# Reading a charged, helical surface: antibody substitutions against an ImmA/IrrE family metallo-endopeptidase

The surface that the binder covers is built mostly from helices, with shorter contributions from loops and strands. It is a mixed surface: arginines and acidic residues sit among leucines, alanines, valines and tyrosines, so a binder meets both charge and grease within a small area. The target is an ImmA/IrrE family metallo-endopeptidase from Tomitella fengzijianii, and the binder is an antibody Fv, made of a heavy-chain domain (VH) and a light-chain domain (VL).

The effect of each sequence change was inferred from how a structure prediction model scored the interface, so structures and outcomes alike are computed, not measured.

Target sequence: MRVRIEVVDPGPGRLGSYSHRRRTIRLRPGMNRRQARSVLAHELAHAHRGDEPTGSGWMDLRAEREADRLAAEYLIEADEVRIAEVAYGPNWPAIAYELEVSDHLLAVWRAERRRKVTCG

Starting binder, VH then VL: VH: QVQLVQSGAEVKKPGASVKVSCKASGYTFTKSDIVWVRQAPGQGLEWMGDLLPFINMAFYSENFKGRVTMTRDTSTSTVYMELSSLRSEDTAVYYCARRRGGRSPLTHWGQGTLVTVSS VL: DIQMTQSPSSLSASVGDRVTITCQASQDIYNRLSWYQQKPGKAPKLLIYYAKLLKDGVPSRFSGSGSGQDYTLTISSLQPEDFATYYCLQTNDDVLTFGQGTKLEIK

Computed backbone of the complex, before any changes:
């Protein structure tokens, strides 16, 4: 599936958006590298899932959480986190900056990692 | 094994353009950035810009603003750097280098491409 | 932009000597500094990353230290294959900045 990426206002209060009907991602102009990477990965996760708004608050929140999980899995490697932690200690904002991802996505990755460890 | 293989040496006249390719292998192309660095004869290393293949965005040094364009072709895992309006002082070896995301070092380097600008 | 001031610009030394090369950043770079070795006609080669971590396969006579704005590369006992030009690189910013290089020559 091909997805178009436009650098235009994605809507109020948003850095990015995805419309499955149009197969189009919109990215807010002027984002720095860290924001752009994190936002695009999140919107590509929606595209991969084929997400559309449902009008249901809990269903849309679930879709957002799943998009975050997929984006974090794509962007963040355990070896890179380990190396950054050696360099900076458990300073998670410094680690997120180092990896060029949002603090939020790193937090999502960390939560998912704990889940996998407790299952194994 | 990670490899970056660059296109061959070029001789250009002032005012022309040059396009150097950098073919990547041995890793997931979209999970690393490609950094372009040049080195004039007998001189140090100078950063030109980065291409982030995942988001298909490039960030350029102000020293090359308006003259450099970086693009990629994901189907061939190749990044291109095009430098226009060449001058004699653009004679240099041009390197591509892999940066494994974020603020990481330049872990793997291409072999370099000599571009000679002479009349 | 962050300026990187590398010292000395050149250095003569004998096999077996201890050699120290420094880089000073114009602001804190939070250990986002790497060291590279370049031999004539070759691409640079990564030696040390995150200021002090040795890349796999690099001899243990190479070490890095420092923090904040001041960083040091040390070669504890110089070998014939270590004669090269050395560069530091800061990766704290989106704009990358190399030191101007240190040419290490045989005495």
């Amino acid at each position: 599936m091909r997805v178009r990426i436009e650098v235009v206002d994605p809507g109020p209060g948003r850095l990015g958006s995805y419309s499955h009907r149009r197969r189009t991602i919109r990215l807010r102009p002027g984002m720095n590298r860290r924001q752009a990477r994190s936002v695009l990965a999140h919107e590509l996760a929606h595209a991969h899932r084929g997400d559309e708004p449902t009008g249901s608050g809990w269903m849309d929140l679930r879709a957002e959480r799943e998009a975050d999980r997929l984006a974090a899995e794509y962007l963040i490697e355990a070896d890179e986190v380990r190396i950054a932690e050696v360099a900076y200690g458990p300073n998670w904002p410094a680690i997120a900056y180092e990896l060029e991802v949002s603090d939020h996505l790193l937090a999502v990755w960390r939560a998912e990692r704990r889940r996998k460890v407790t299952c194994g | 094994q990670v490899q970056l293989v660059q296109s061959g040496a070029e001789v250009k006249k002032p005012g022309a353009s040059v396009k150097v390719s950098c073919k990547a292998s041995g890793y997931t192309f979209t999970k690393s950035d490609i950094v372009w660095v040049r080195q004039a004869p007998g001189q140090g290393l100078e950063w030109m810009g980065d291409l982030l293949p995942f988001i298909n965005m490039a960030f350029y040094s102000e020293n090359f603003k308006g003259r450099v364009t970086m693009t990629r072709d994901t189907s061939t895992s190749t990044v291109y750097m095009e430098l226009s309006s060449l001058r004699s002082e653009d004679t240099a070896v041009y390197y591509c280098a892999r940066r494994r995301g974020g603020r990481s070092p330049l872990t793997h380097w291409g072999q370099g491409t000599l571009v000679t600008v002479s009349s | 932009d962050i300026q990187m001031t590398q010292s000395p610009s050149s250095l003569s030394a004998s096999v077996g000597d201890r050699v120290t090369i420094t880089c000073q950043a114009s602001q804190d770079i939070y250990n986002r500094l790497s060291w590279y070795q370049q031999k004539p006609g070759k691409a640079p080669k990564l030696l040390i990353y995150y200021a002090k971590l040795l890349k796999d396969g690099v001899p243990s006579r190479f070490s890095g230290s420092g923090s904040g704005q001041d960083y040091t590369l040390t070669i504890s006992s110089l070998q014939p294959e270590d004669f090269a030009t050395y560069y530091c690189l800061q990766t704290n910013d989106d704009v990358l900045t190399f030191g101007q290089g240190t040419k290490l020559e045989i005495k």

Residues are numbered sequentially along each chain as shown, not by an antibody numbering scheme. The starting design had no reliably predicted placement on the target, so the first comparisons come without trustworthy contacts. Each trial was built on the best design so far.

## Trial 1: VH position 103 and VL position 32

This trial put glutamine in place of Arg103 in the third VH loop, and methionine in place of Arg32 in the first VL loop. Against the best design so far, here the starting design, the pair was predicted to be worse, so the start was kept.

Neither version had a dependable pose, so no contacts explain the result. Both substitutions removed a positive charge, which may have cost something on a target with exposed acids, but the two effects can't be separated.

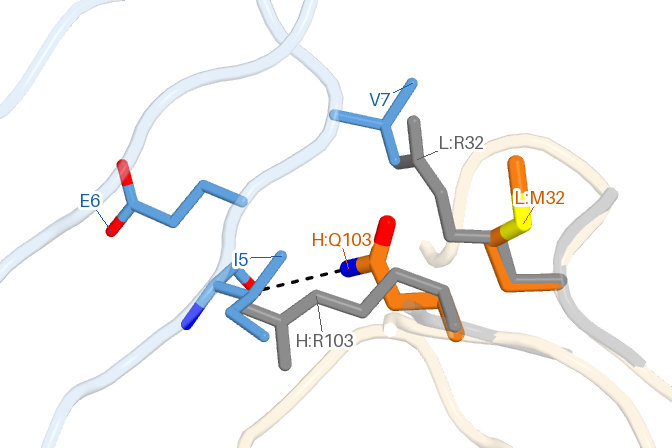
VH glutamine in place of Arg103 and VL methionine in place of Arg32, with the old side chains in gray, the new ones in orange and target residues Ile5, Glu6 and Val7 in blue; the old binder is laid onto the new pose. In every panel, a dashed line is a polar contact in that particular model; a bond that most other predictions lack is treated as absent in the text.

## Trial 2: VH position 102

Here glutamic acid took the place of Gly102, next door in the third VH loop. For this substitution, the model expected binding to fall, and the starting design stayed in place.

Again there was no reliable pose before or after. Glycine has no side chain and gives a loop unusual freedom, so a likely reason is that any larger residue is hard to fit here. The negative charge is another suspect, and this trial alone can't tell them apart.

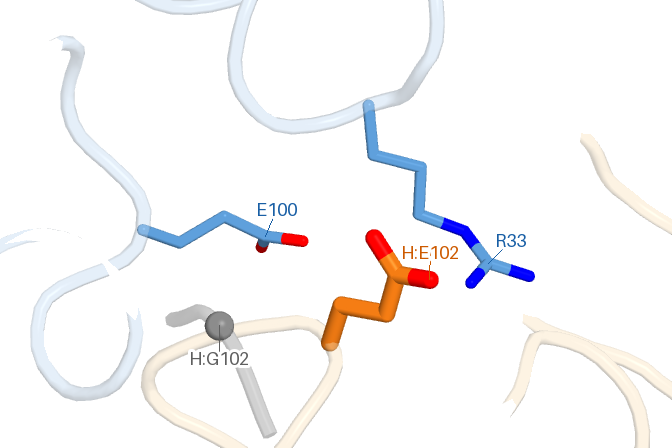
VH glutamic acid in place of Gly102, shown with target residues Arg33 and Glu100; the old binder is laid onto the new pose.

## Trial 3: VH position 103 and VL position 49

Isoleucine went in at two places: in place of Arg103 in VH, and in place of Tyr49 in the VL framework. Binding was evaluated computationally for the pair, which was predicted to hurt it. The starting design remained the best so far.

With no confident placement on either side, the contacts are silent. Isoleucine carries neither arginine's charge nor tyrosine's hydroxyl and ring, so polar or aromatic contacts may have been lost. Which position mattered more is unknown.

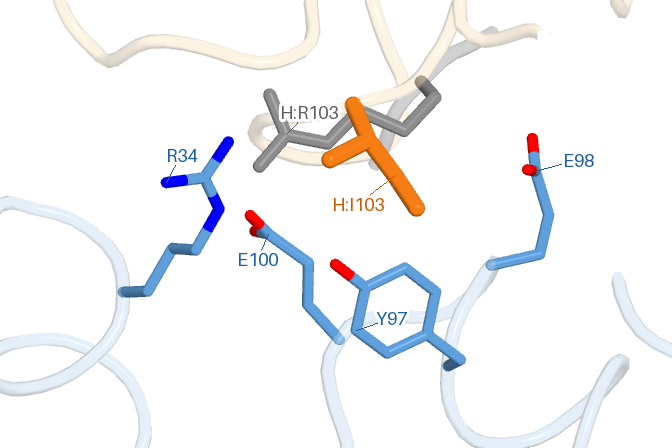
VH isoleucine in place of Arg103, shown with target residues Arg34, Tyr97, Glu98 and Glu100.

## Trial 4: VH position 102 again

This time arginine replaced Gly102. The variant's predicted affinity for the target decreased, and the start was kept once more.

No dependable contacts were available here either, but the comparison with trial 2 is useful. Glutamic acid and arginine carry opposite charges, and both were predicted to be worse than glycine. That points to size, or to lost loop flexibility, more than to the sign of the charge.

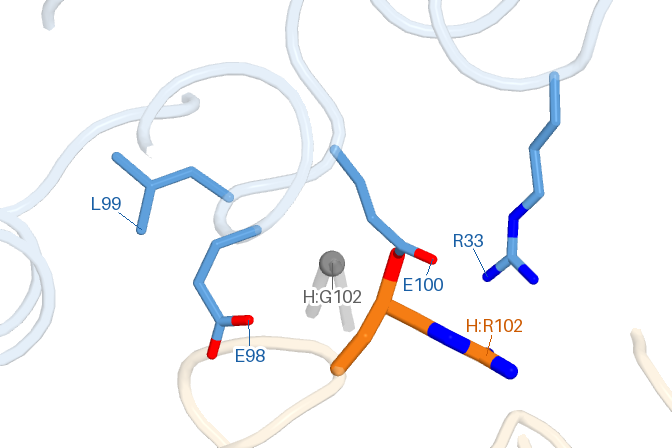
VH arginine in place of Gly102, shown with target residues Arg33, Glu98, Leu99 and Glu100.

## Trial 5: VH position 55

Leucine was placed in the second VH loop in place of Ile55. Against the best design so far, the variant was predicted to be better, and it was carried forward.

The position now had a confident contact: Leu55 lay against Arg37 and Leu40 on a target helix. Isoleucine and leucine are equally greasy and the same size, differing only in where they branch, so the gain probably reflects shape. The old pose was too uncertain to confirm that.

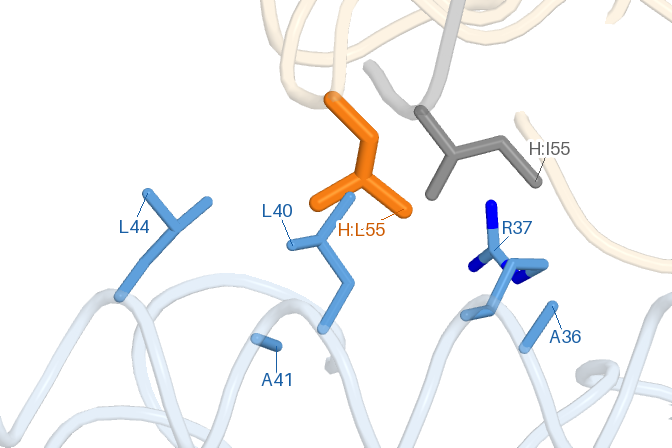
VH leucine in place of Ile55, shown with target residues Ala36, Arg37, Leu40, Ala41 and Leu44.

## Trial 6: VH position 100

Lysine was tried in place of Arg100 in the third VH loop. For this substitution, the model expected binding to hold about level, so the Leu55 design stayed the best so far.

Arg100 had formed salt bridges with target Asp79 and Glu80 and also rested against Glu80. Lys100 kept only the salt bridge with Asp79. Elsewhere, VH Arg103 lost a hydrogen bond to the backbone of target Tyr97, and the backbone of VL Tyr30 lost one to target Tyr88. A retained positive charge facing acids may be why the prediction held up despite these losses.

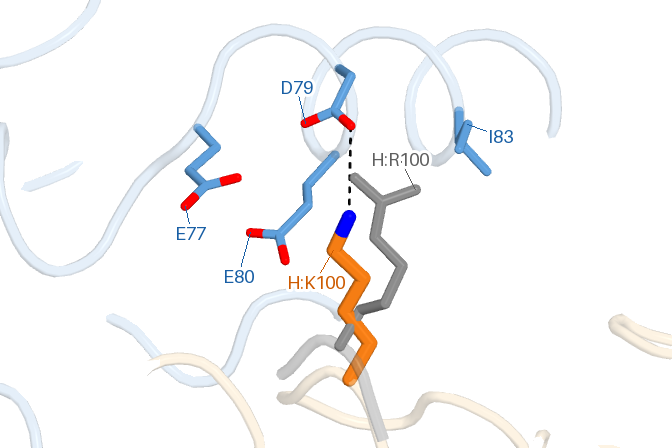
VH lysine in place of Arg100, shown with target residues Glu77, Asp79, Glu80 and Ile83.

## Trial 7: VH positions 31 and 103

Two VH substitutions came together: histidine in place of Lys31 in the first loop, and tyrosine in place of Arg103 in the third. Binding was evaluated in the model for the pair, which was predicted to hurt it badly. The Leu55 design was kept.

Before the change, Lys31 formed a salt bridge with target Glu77. Arg103 did more: it formed a salt bridge with Glu100, lay against Tyr97, Glu98 and Glu100, and bonded to the backbone of Tyr97, while its own backbone paired with that of Glu98. Afterwards neither position had a reliable placement. Losing firm positive charge opposite acids is a reasonable explanation, though the damage can't be divided between the two.

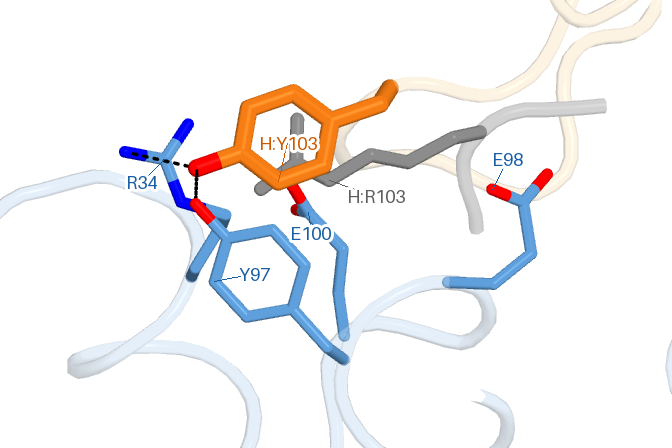
VH tyrosine in place of Arg103, shown with target residues Arg34, Tyr97, Glu98 and Glu100.

## Trial 8: VH positions 55 and 100

Methionine replaced Leu55, and lysine replaced Arg100. The variant's predicted affinity was roughly maintained, so the best design so far did not change.

Met55 stayed against Arg37 and Leu40, just as Leu55 had. Lys100 now only grazed Glu80, without the salt bridges that Arg100 made, while VH Met57 gained a contact with target Leu27. Leucine and methionine are both flexible and greasy, which may be why this helix accepted either one.

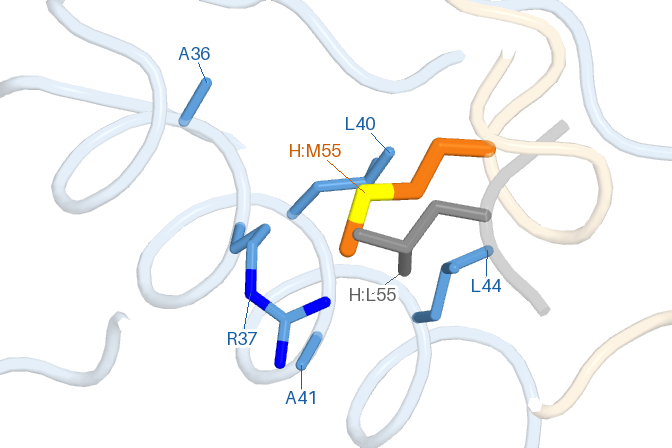
VH methionine in place of Leu55, shown with target residues Ala36, Arg37, Leu40, Ala41 and Leu44.

## Trial 9: VL positions 92 and 94

In the third VL loop, isoleucine went in place of Asn92 and tryptophan in place of Asp94. Against the best design so far, the pair was predicted to be far worse, and it was dropped.

Asn92 had used its backbone to hydrogen-bond with target Tyr97. The side chain of Asp94 had bonded to the backbone of target Arg33 and lain against that residue, despite sitting near the like-charged Glu100. Neither position kept a confident contact. Swapping a small acid beside an arginine for a bulky neutral ring probably contributed, but Asn92 changed too.

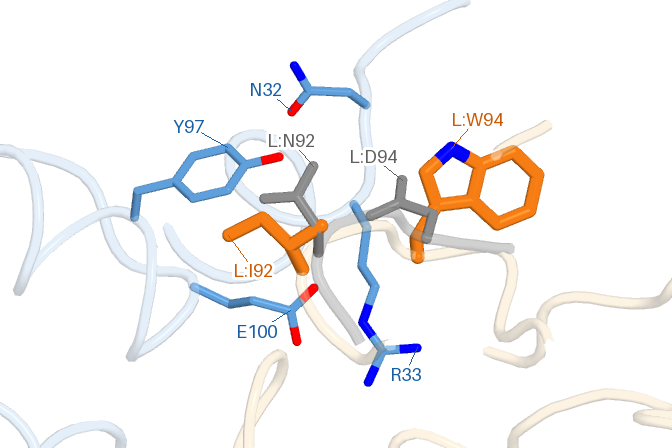
VL tryptophan in place of Asp94 and isoleucine in place of Asn92, shown with target residues Asn32, Arg33, Tyr97 and Glu100; the variant is laid onto the earlier design's pose.

## Trial 10: VH position 99 and VL position 94

This trial paired two conservative substitutions: lysine in place of VH Arg99, and glutamic acid in place of VL Asp94. For the pair, the model expected binding to fall sharply, and the Leu55 design stayed.

Arg99 had sat near the like-charged target Arg33, while Asp94 made the Arg33 contacts described above. Both positions lost their reliable placement. Since each charge was preserved, charge alone seems not to be enough; side-chain length or shape may matter too. Which substitution did the harm is unresolved.

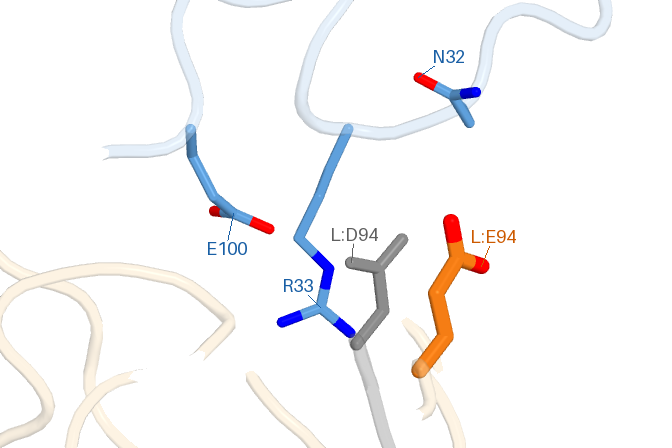
VL glutamic acid in place of Asp94, shown with target residues Asn32, Arg33 and Glu100.

## Trial 11: VH position 31 and VL position 50

Arginine took the place of VH Lys31, and phenylalanine the place of Tyr50 in the second VL loop. Binding was evaluated computationally for the pair, which was predicted to hurt it. The best design so far was unchanged.

Lys31 had its salt bridge with Glu77. Tyr50 had lain against Ile83, Ala87 and Glu98 and hydrogen-bonded to Glu98. Phenylalanine keeps the ring but lacks the hydroxyl, so losing that bond is a plausible cause. The arginine can't be cleared, because the two were never tested apart.

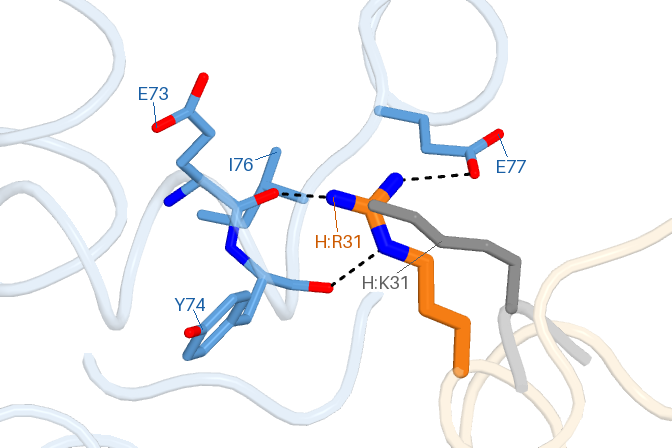
VH arginine in place of Lys31, shown with target residues Glu73, Tyr74, Ile76 and Glu77.

## Trial 12: VH position 101

Glutamine was introduced in place of Gly101 in the third VH loop. The variant's predicted affinity for the target increased by a large margin, and it became the best design so far.

Gly101 had made no steady contact. The side chain of Gln101 lay against target Arg37 and hydrogen-bonded to the backbone of Leu75 and Leu99. VH Asp33 also gained a salt bridge with Arg37. A polar side chain long enough to reach exposed backbone is the likely benefit. Unlike its neighbor Gly102, this glycine had room for something larger.

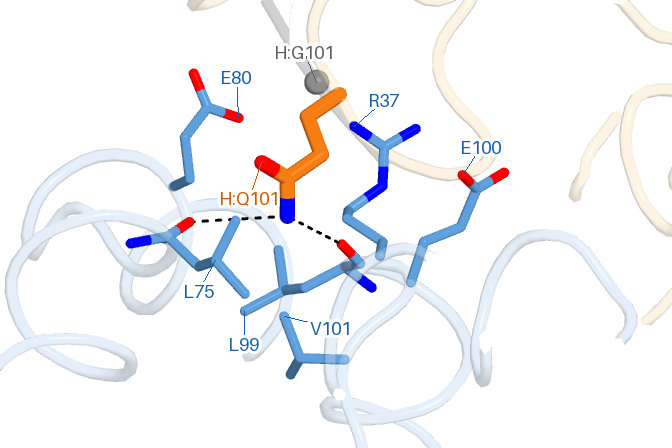
VH glutamine in place of Gly101, shown with target residues Arg37, Leu75, Glu80, Leu99, Glu100 and Val101.

## Trial 13: VL position 55

Glutamine was also tried in place of Lys55 in the second VL loop. Against the best design so far, it was predicted to be worse, and the Gln101 design was kept.

Neither residue touched the target steadily, so local contacts don't explain the drop. The differences appeared in VH, where Leu52 lost its contact with target Arg33 and Gln101 lost its contact with Arg37.

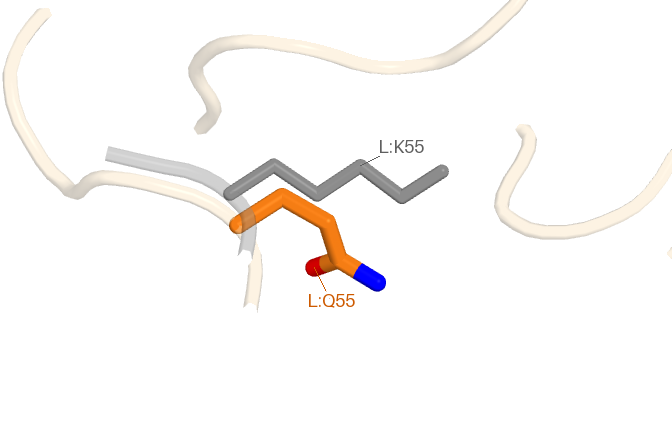
VL glutamine in place of Lys55, with no target residue close enough to be drawn.

## Trial 14: VL position 94, alone

Alanine replaced Asp94 in VL, with nothing else changed. For this substitution, the model expected binding to fall steeply, and the Gln101 design stayed.

Asp94 had lain against target Arg33; Ala94 only brushed it. VH Arg103 gained a hydrogen bond to Tyr97, but this did not rescue the prediction. The likely reason is the loss of a negative charge beside an arginine. This trial isolates Asp94, which the earlier pairs could not.

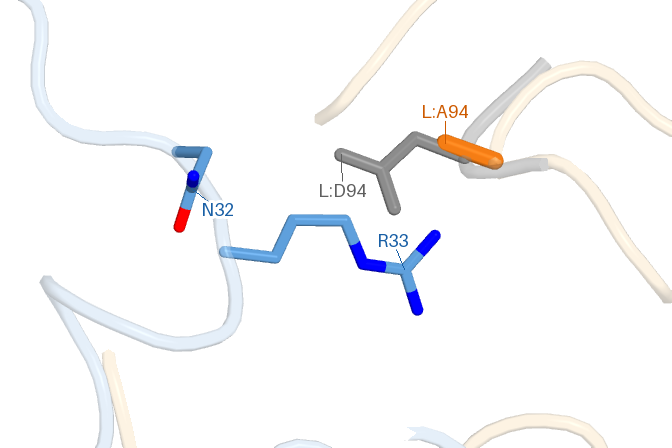
VL alanine in place of Asp94, shown with target residues Asn32 and Arg33.

## Trial 15: VH position 59

Histidine went in place of Phe59 in the second VH loop. Binding was evaluated in the model, and the substitution was predicted to neither help nor hurt noticeably. The best design so far remained as it was.

Both residues lay against target Arg33, although Arg103 lost its contact with Glu100. Both are flat and aromatic, which may be what this spot next to an arginine needs.

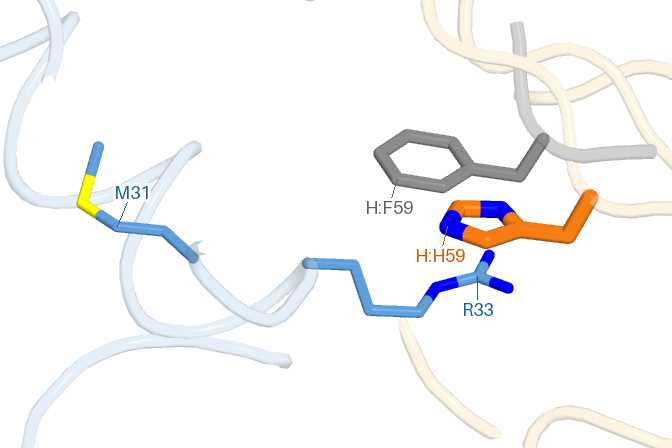
VH histidine in place of Phe59, shown with target residues Met31 and Arg33.

## Trial 16: VH positions 100 and 104

Lysine replaced Arg100, and glycine replaced Ser104, both in the third VH loop. The variant's predicted affinity for the target increased, and the pair was carried forward.

Lys100 kept both the contact and the salt bridge that Arg100 had made with Glu80, and position 104 only skimmed Glu98 before and after. Met57 in VH gained a contact with target Ala36. These small differences don't really explain the gain. Lysine alone had been about neutral in trial 6, but that was before Gln101, so glycine can't be given the credit.

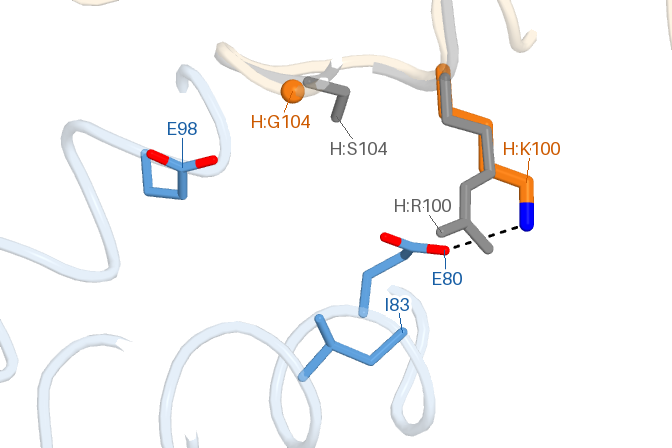
VH lysine in place of Arg100 and glycine in place of Ser104, shown with target residues Glu80, Ile83 and Glu98.

## The overall best design

The trial 16 design finished as the best, predicted to be far better than the start and with a confident modelled interface. It carries four VH substitutions: Leu55, Lys100, Gln101 and Gly104.

Final binder, VH then VL: VH: QVQLVQSGAEVKKPGASVKVSCKASGYTFTKSDIVWVRQAPGQGLEWMGDLLPFLNMAFYSENFKGRVTMTRDTSTSTVYMELSSLRSEDTAVYYCARRKQGRGPLTHWGQGTLVTVSS VL: DIQMTQSPSSLSASVGDRVTITCQASQDIYNRLSWYQQKPGKAPKLLIYYAKLLKDGVPSRFSGSGSGQDYTLTISSLQPEDFATYYCLQTNDDVLTFGQGTKLEIK

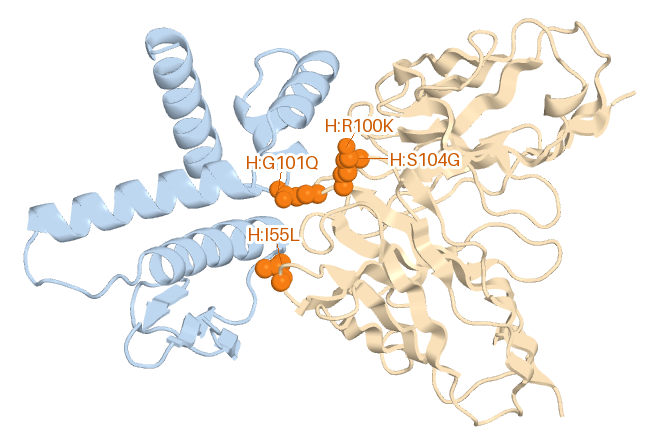
The whole final complex, with the target in pale blue, the binder in pale orange and the side chains that differ from the start as orange spheres.

## What this target wants from a binder

The predictions favor matching each part of the surface with its own chemistry. Around target Arg33 and Arg37, they favor acids: VH Asp33 and Asp50, and above all VL Asp94, whose loss to alanine alone was costly. Even glutamic acid there is doubtful, though it was tried only alongside another change. An aromatic residue at VH 59 also suits Arg33.

Against the helix carrying Arg37 and Leu40, they favor greasy side chains: Phe54 and a flexible leucine or methionine at VH 55. Near Glu77, Glu80 and Glu100, they favor positive charge, from VH Lys31, Lys100 and Arg103. Every replacement of Arg103 fared worse, but always with a partner, so its importance is likely rather than shown. The same caution applies to VL Arg32, modelled beside Glu98, and to the hydroxyl of VL Tyr50.

At VH 101, a glutamine that reaches the target's backbone was the clearest single gain. One step along, Gly102 is best left alone, since both charged replacements were predicted to hurt. VL Lys55 is also worth keeping, even though its contacts don't say why.